# Designing a minibinder for a GNAT acetyltransferase

The binder covers a stretch of target strands, rich in leucine and bordered by arginines, along with nearby loops and part of a helix. The target is a GNAT acetyltransferase domain-containing protein from Roseobacteraceae, and the binder is a helical miniprotein of 71 residues. All structures and outcomes here are computed predictions, not measurements.

Target sequence: MTFHASRFAAVQTAPFQQHPAYGATLTHLGRPPLRIFLGPSGGEVQVLRRRFGPFAKVALVSRADVSRSDLRRLRAACDCRLFLINAETPGTAPGLRLRTAAHVAELSLDGTAADLRARMAQKWRNRLNRASDAGLRVASVGLPADPGHWLLRVDQAQQVVKRYRGYPPLFTAAFAAANRGQARIFEARHQGAPVAALLFLCHGAVATYHIGWSGPEGRARAAHHLLLWRAMIDLAARGITRLDLGMVDTVTAPGLARFKLGSGARCRALGGTWLARA

Starting binder: SEEEKFEYYLDLLKKAKTKEQKKKAYLQLFILYFYPEDEEVKKKIKKFIEENRKNPEFDEISISLIKEFEE

Each design is made from, and compared with, the parent sequence, meaning the best so far.

## 1. Position 68

Does changing glutamate 68 to arginine weaken binding? No, the predicted binding is about equivalent, and the parent stays. In binder helix 4, Glu68 forms a salt bridge with target Arg50. Arginine puts a like charge there but keeps the backbone hydrogen bond to Arg50 and the packing against target Phe52, so the salt bridge seems dispensable.

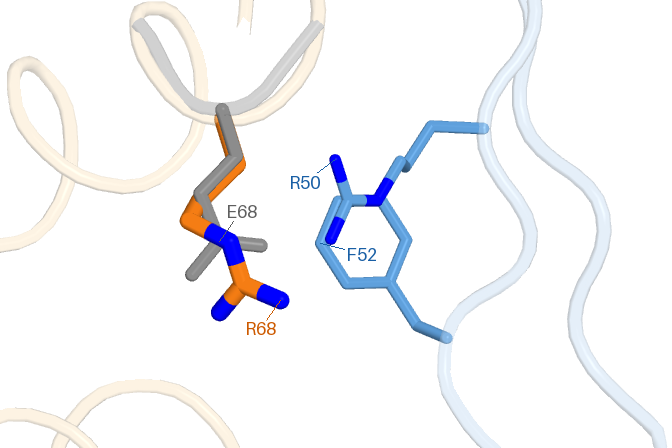
Glutamate 68 to arginine, with the old side chain gray, the new one orange, and target Arg50 and Phe52 blue. These views use one predicted model apiece and draw its polar contacts as dashes; some don't hold up in repeat predictions, and the text doesn't count them.

## 2. Position 35

Is the tyrosine 35 to phenylalanine variant a poorer binder than its parent? No, it is predicted to be better, and the substitution is carried forward. This binder loop residue still lies against target Arg277 and now also meets target Arg81, while binder Glu37 gains a salt bridge with Arg277. Losing the hydroxyl may let the ring settle against both arginines.

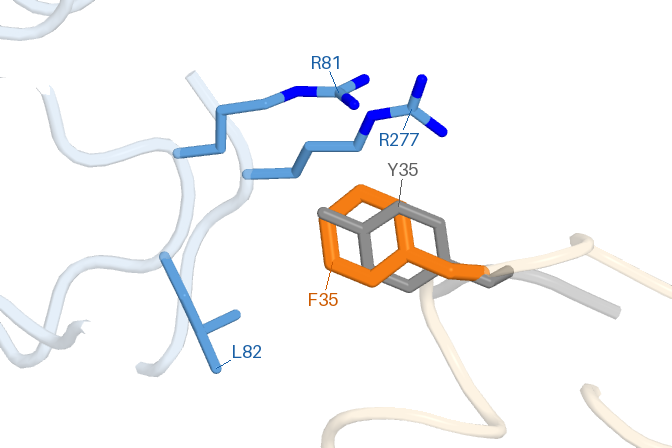
Tyrosine 35 to phenylalanine, with target Arg81, Leu82 and Arg277.

## 3. Position 28

Would glutamine 28 to leucine disrupt binding? No, it enhances predicted binding and joins the parent sequence. Gln28, in binder helix 2, has no steady target contact. Leucine grazes target Phe55, and binder Lys24 comes to rest on the same ring, although binder Arg53 loses touch with target Arg99. Nonpolar cover for Phe55 plausibly explains the gain.

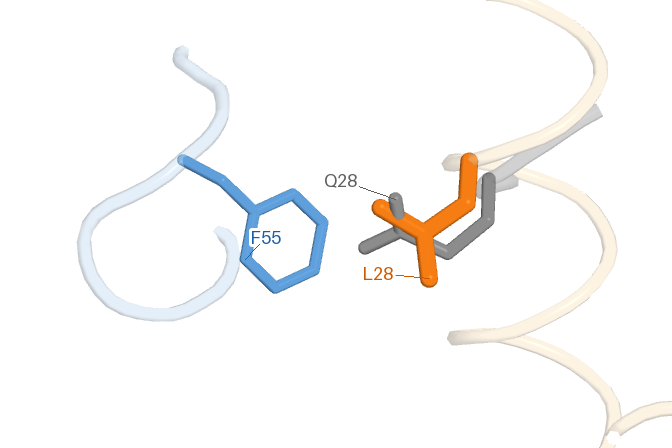
Glutamine 28 to leucine, with target Phe55.

## 4. Positions 34, 68 and 71

Do phenylalanine 34 to valine, glutamate 68 to serine and glutamate 71 to glutamine together make a weaker binder? The prediction is for a stronger one, and all three are kept.

Val34, ending helix 2, still packs against target Leu82, Leu275 and Arg277, but loses Ala276 and a backbone hydrogen bond to Arg277. Ser68 gives up the salt bridge to target Arg50 while keeping its backbone bond. The terminal Gln71 retains a backbone bond to target Arg31 but not to Arg50. These losses do not explain the improvement, and no substitution can be credited alone.

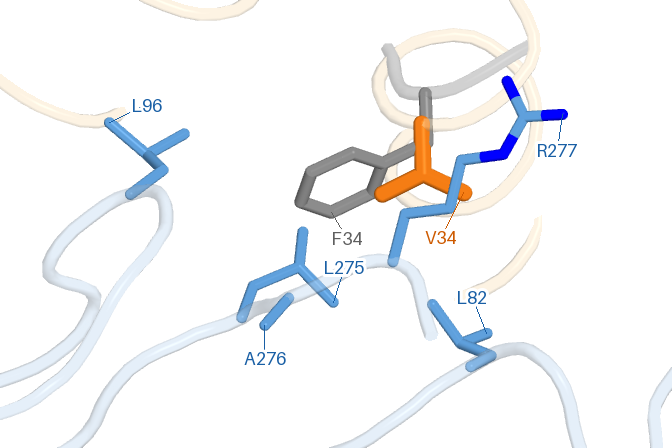
Phenylalanine 34 to valine, with target Leu82, Leu275, Ala276 and Arg277.

## 5. Position 69

Does phenylalanine 69 to valine give a poorer binder? No, the modelled binding is about equivalent, and the parent stays. In helix 4, Phe69 fills a largely hydrophobic target pocket. Valine keeps its Leu48, Arg49, Phe52, Val58 and Leu60 contacts but misses Arg50, Ala59 and Leu84. New packing elsewhere, such as binder Ile31 against target Ala56, may compensate.

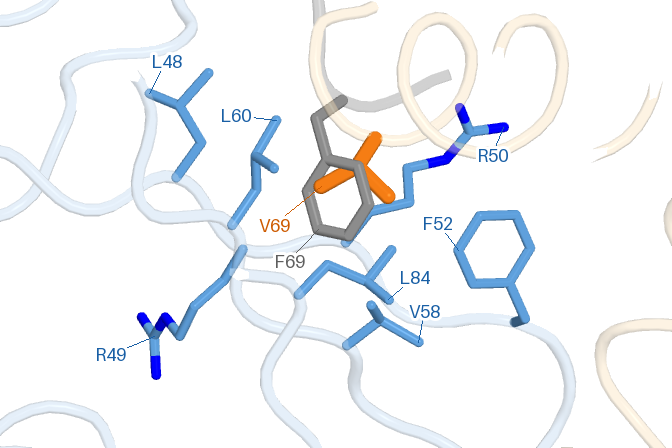
Phenylalanine 69 to valine, with target Leu48, Phe52, Val58, Leu60 and Leu84.

## 6. Positions 59, 60 and 70

Would aspartate 59 to glycine, glutamate 60 to aspartate and glutamate 70 to arginine disrupt binding? Yes, predicted binding is severely disrupted, and the design is dropped. In the parent's helix 4, Asp59 and Glu60 form salt bridges with target Arg99 and Arg165 respectively, and Glu70 hydrogen bonds to target Tyr22 and Tyr167. The variant cannot be placed reliably on the target, so its contacts are unknown. Removing negative charge near arginines may contribute, as may glycine loosening the helix.

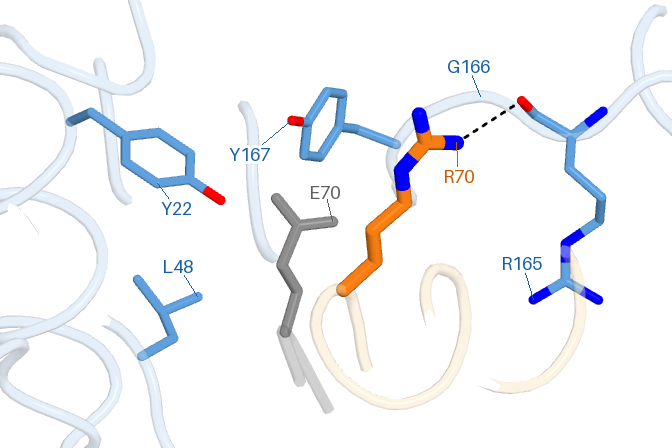
Glutamate 70 to arginine, with target Tyr22, Arg165 and Tyr167.

## 7. Position 33

Does changing tyrosine 33 to leucine weaken binding? Yes, the predicted binding is far weaker, and the tyrosine stays. Both side chains reach from helix 2 to target Leu96, so the contacts hardly explain the drop, though binder Ser68 does slip off target Phe52. The broad ring may cover Leu96 better or brace the binder's fold.

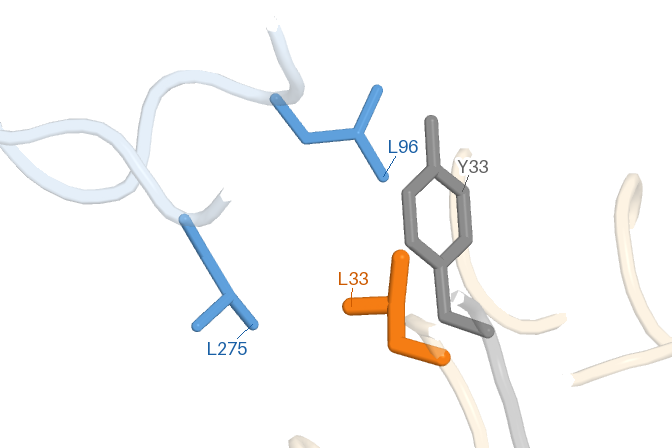
Tyrosine 33 to leucine, with target Leu96 and Leu275.

## 8. Positions 24, 35 and 53

Is a variant with lysine 24 to glutamine, phenylalanine 35 to methionine and arginine 53 to lysine a poorer binder? Yes, it is predicted to be far poorer and is discarded. Gln24 and binder Leu28 both lose target Phe55. Met35 trades packing against target Arg81 and Arg277 for a backbone bond to Arg277. Lys53 still bonds to the backbone of target Arg97 but no longer packs against that residue. Any of these losses could matter.

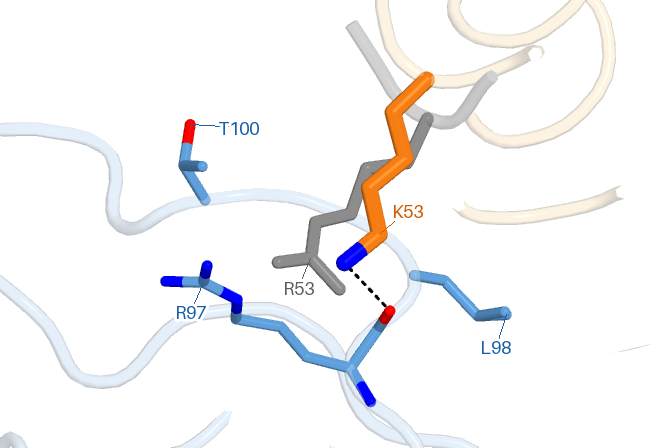
Arginine 53 to lysine, with target Arg97, Leu98 and Thr100.

## 9. Positions 50, 60 and 69

Would glutamate 50 to isoleucine, glutamate 60 to tryptophan and phenylalanine 69 to leucine disrupt binding? Yes, computed binding falls sharply, and the parent stays. No trustworthy bound arrangement emerges. In the parent, Glu50 in helix 3 only brushes target Leu96, Glu60 pairs with target Arg165, and Phe69 fills its pocket. Since position 69 tolerates valine, bulky, uncharged Trp60 is a reasonable but unproven suspect.

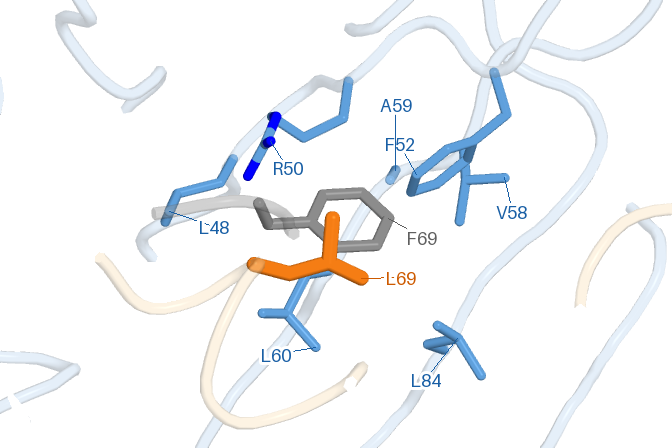
Phenylalanine 69 to leucine, with target Leu48, Phe52, Val58, Leu60 and Leu84.

## 10. Position 35

Does phenylalanine 35 to isoleucine make a weaker binder? Yes, the prediction is weaker, and the substitution is not kept. Isoleucine loses target Arg81 and only skims Arg277, which binder Lys42 now approaches with a like charge. A branched side chain probably cannot replace a flat ring against these arginines.

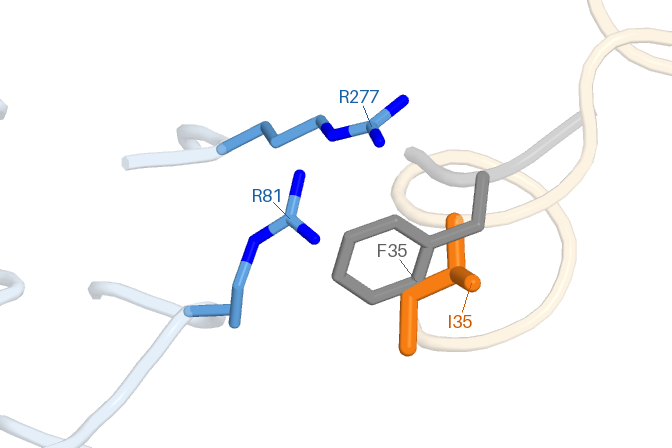
Phenylalanine 35 to isoleucine, with target Arg81 and Arg277.

## 11. Position 35

Is the phenylalanine 35 to valine variant a poorer binder? Yes, it is modelled as far poorer, so phenylalanine remains. Valine also misses target Arg81 and makes only glancing contact with Arg277. Its smaller size and larger penalty suggest that this site needs reach as well as nonpolar character.

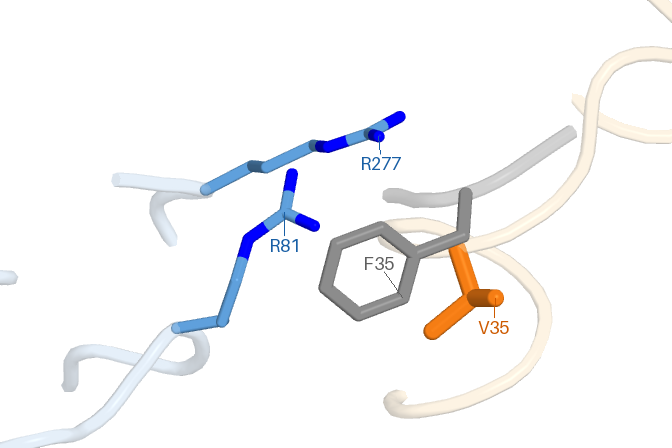
Phenylalanine 35 to valine, with target Arg81 and Arg277.

## 12. Position 53

Would arginine 53 to tyrosine disrupt binding? No, predicted binding looks undisturbed, and the parent is retained. In the loop after helix 3, Arg53 hydrogen bonds to the backbone of target Arg97 despite their like charges. Tyrosine loses both the bond and the repulsion, and extends the packing from target Arg97 and Leu98 to Arg99 and Thr100. The effects may cancel.

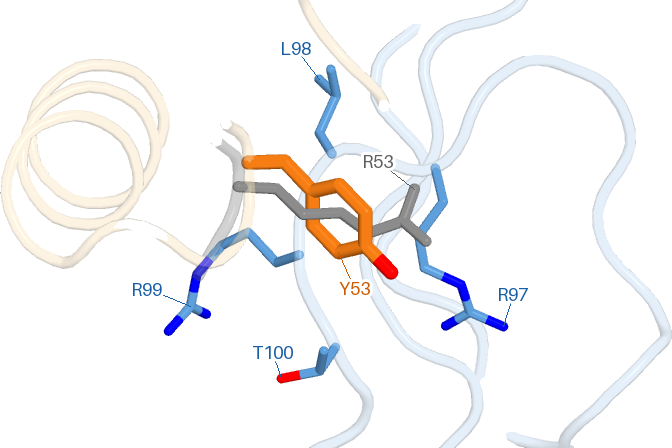
Arginine 53 to tyrosine, with target Arg97, Leu98, Arg99 and Thr100.

## 13. Positions 24, 30 and 60

Do lysine 24 to phenylalanine, phenylalanine 30 to threonine and glutamate 60 to glutamine weaken binding? Yes, the computed binding is weaker, and the design is set aside. Phe24 preserves contact with target Phe55. Thr30, in helix 2, keeps target Leu275 but loses Leu98, and neutral Gln60 gives up the salt bridge to target Arg165. Either loss could be responsible.

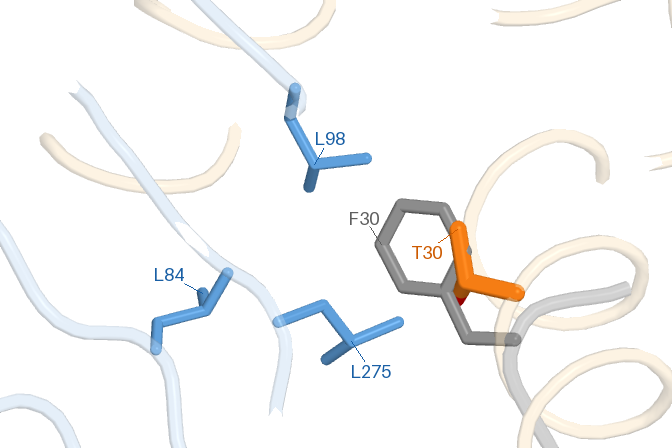
Phenylalanine 30 to threonine, with target Leu84, Leu98 and Leu275.

## 14. Position 69

Does phenylalanine 69 to isoleucine give a poorer binder? No, it is predicted to be about equivalent, and the parent stays. Isoleucine holds target Leu48, Arg50, Phe52, Val58 and Leu60 but loses Arg49, Ala59 and Leu84. Binder Glu70 also loses its hydrogen bonds to target Tyr22 and Tyr167, which suggests that neither these nor the ring is essential.

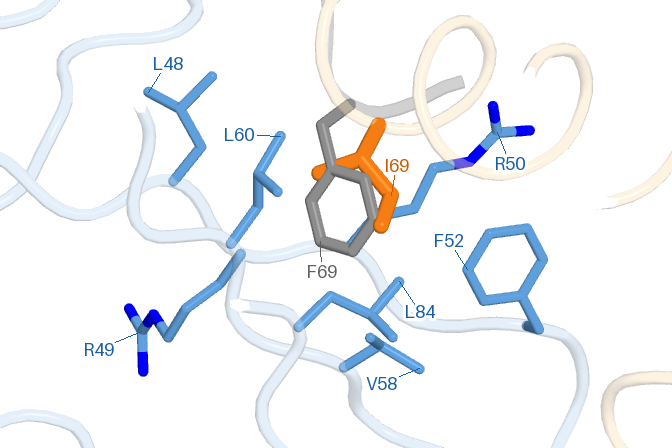
Phenylalanine 69 to isoleucine, with target Leu48, Phe52, Val58, Leu60 and Leu84.

## 15. Positions 30, 35 and 70

Would phenylalanine 30 to glutamine, phenylalanine 35 to methionine and glutamate 70 to valine disrupt binding? Yes, predicted binding is greatly reduced, and the design is dropped. Gln30 keeps target Leu98 but loses Leu275, and Met35 has only a backbone bond to target Arg277. Val70 touches target Leu26 and Tyr167 without hydrogen bonding. Thinner aromatic packing is a likely cause, though no substitution is isolated.

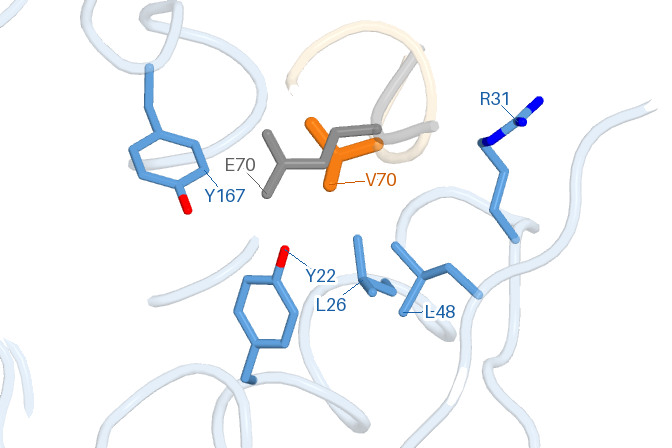
Glutamate 70 to valine, with target Tyr22, Leu26 and Tyr167.

## What this target wants from a binder

The best overall is design 4, which carries Leu28, Val34, Phe35, Ser68 and Gln71. It is predicted to bind far better than the start, with a confidently modelled interface.

Final binder: SEEEKFEYYLDLLKKAKTKEQKKKAYLLLFILYVFPEDEEVKKKIKKFIEENRKNPEFDEISISLIKSFEQ

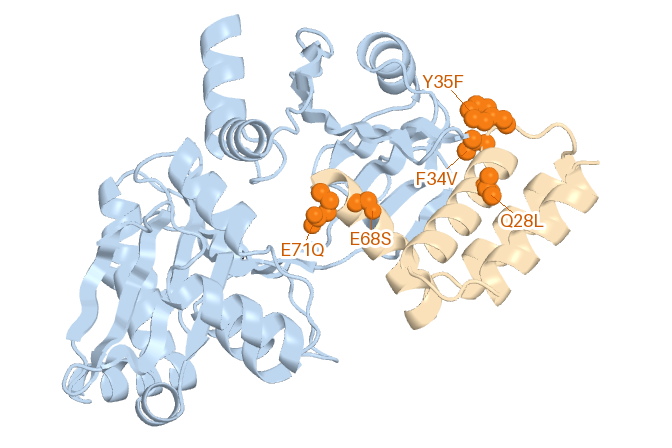
The final complex, with the target pale blue, the binder pale orange and side chains that differ from the start as orange spheres.

The predictions favor phenylalanine at binder position 35 against target Arg81 and Arg277, tyrosine at 33 against target Leu96, and leucine at 28 beside target Phe55. Position 69 suits a hydrophobic side chain, with phenylalanine, valine and isoleucine performing alike. Position 53 accepts arginine or tyrosine, and 68 needs no negative charge.

Combined substitutions give weaker support for keeping binder Phe30 against target Leu98 and Leu275, and binder Asp59 and Glu60 opposite target Arg99 and Arg165. The predictions argue against small branched residues at 35, leucine at 33, and changing several acidic residues of helix 4 at once.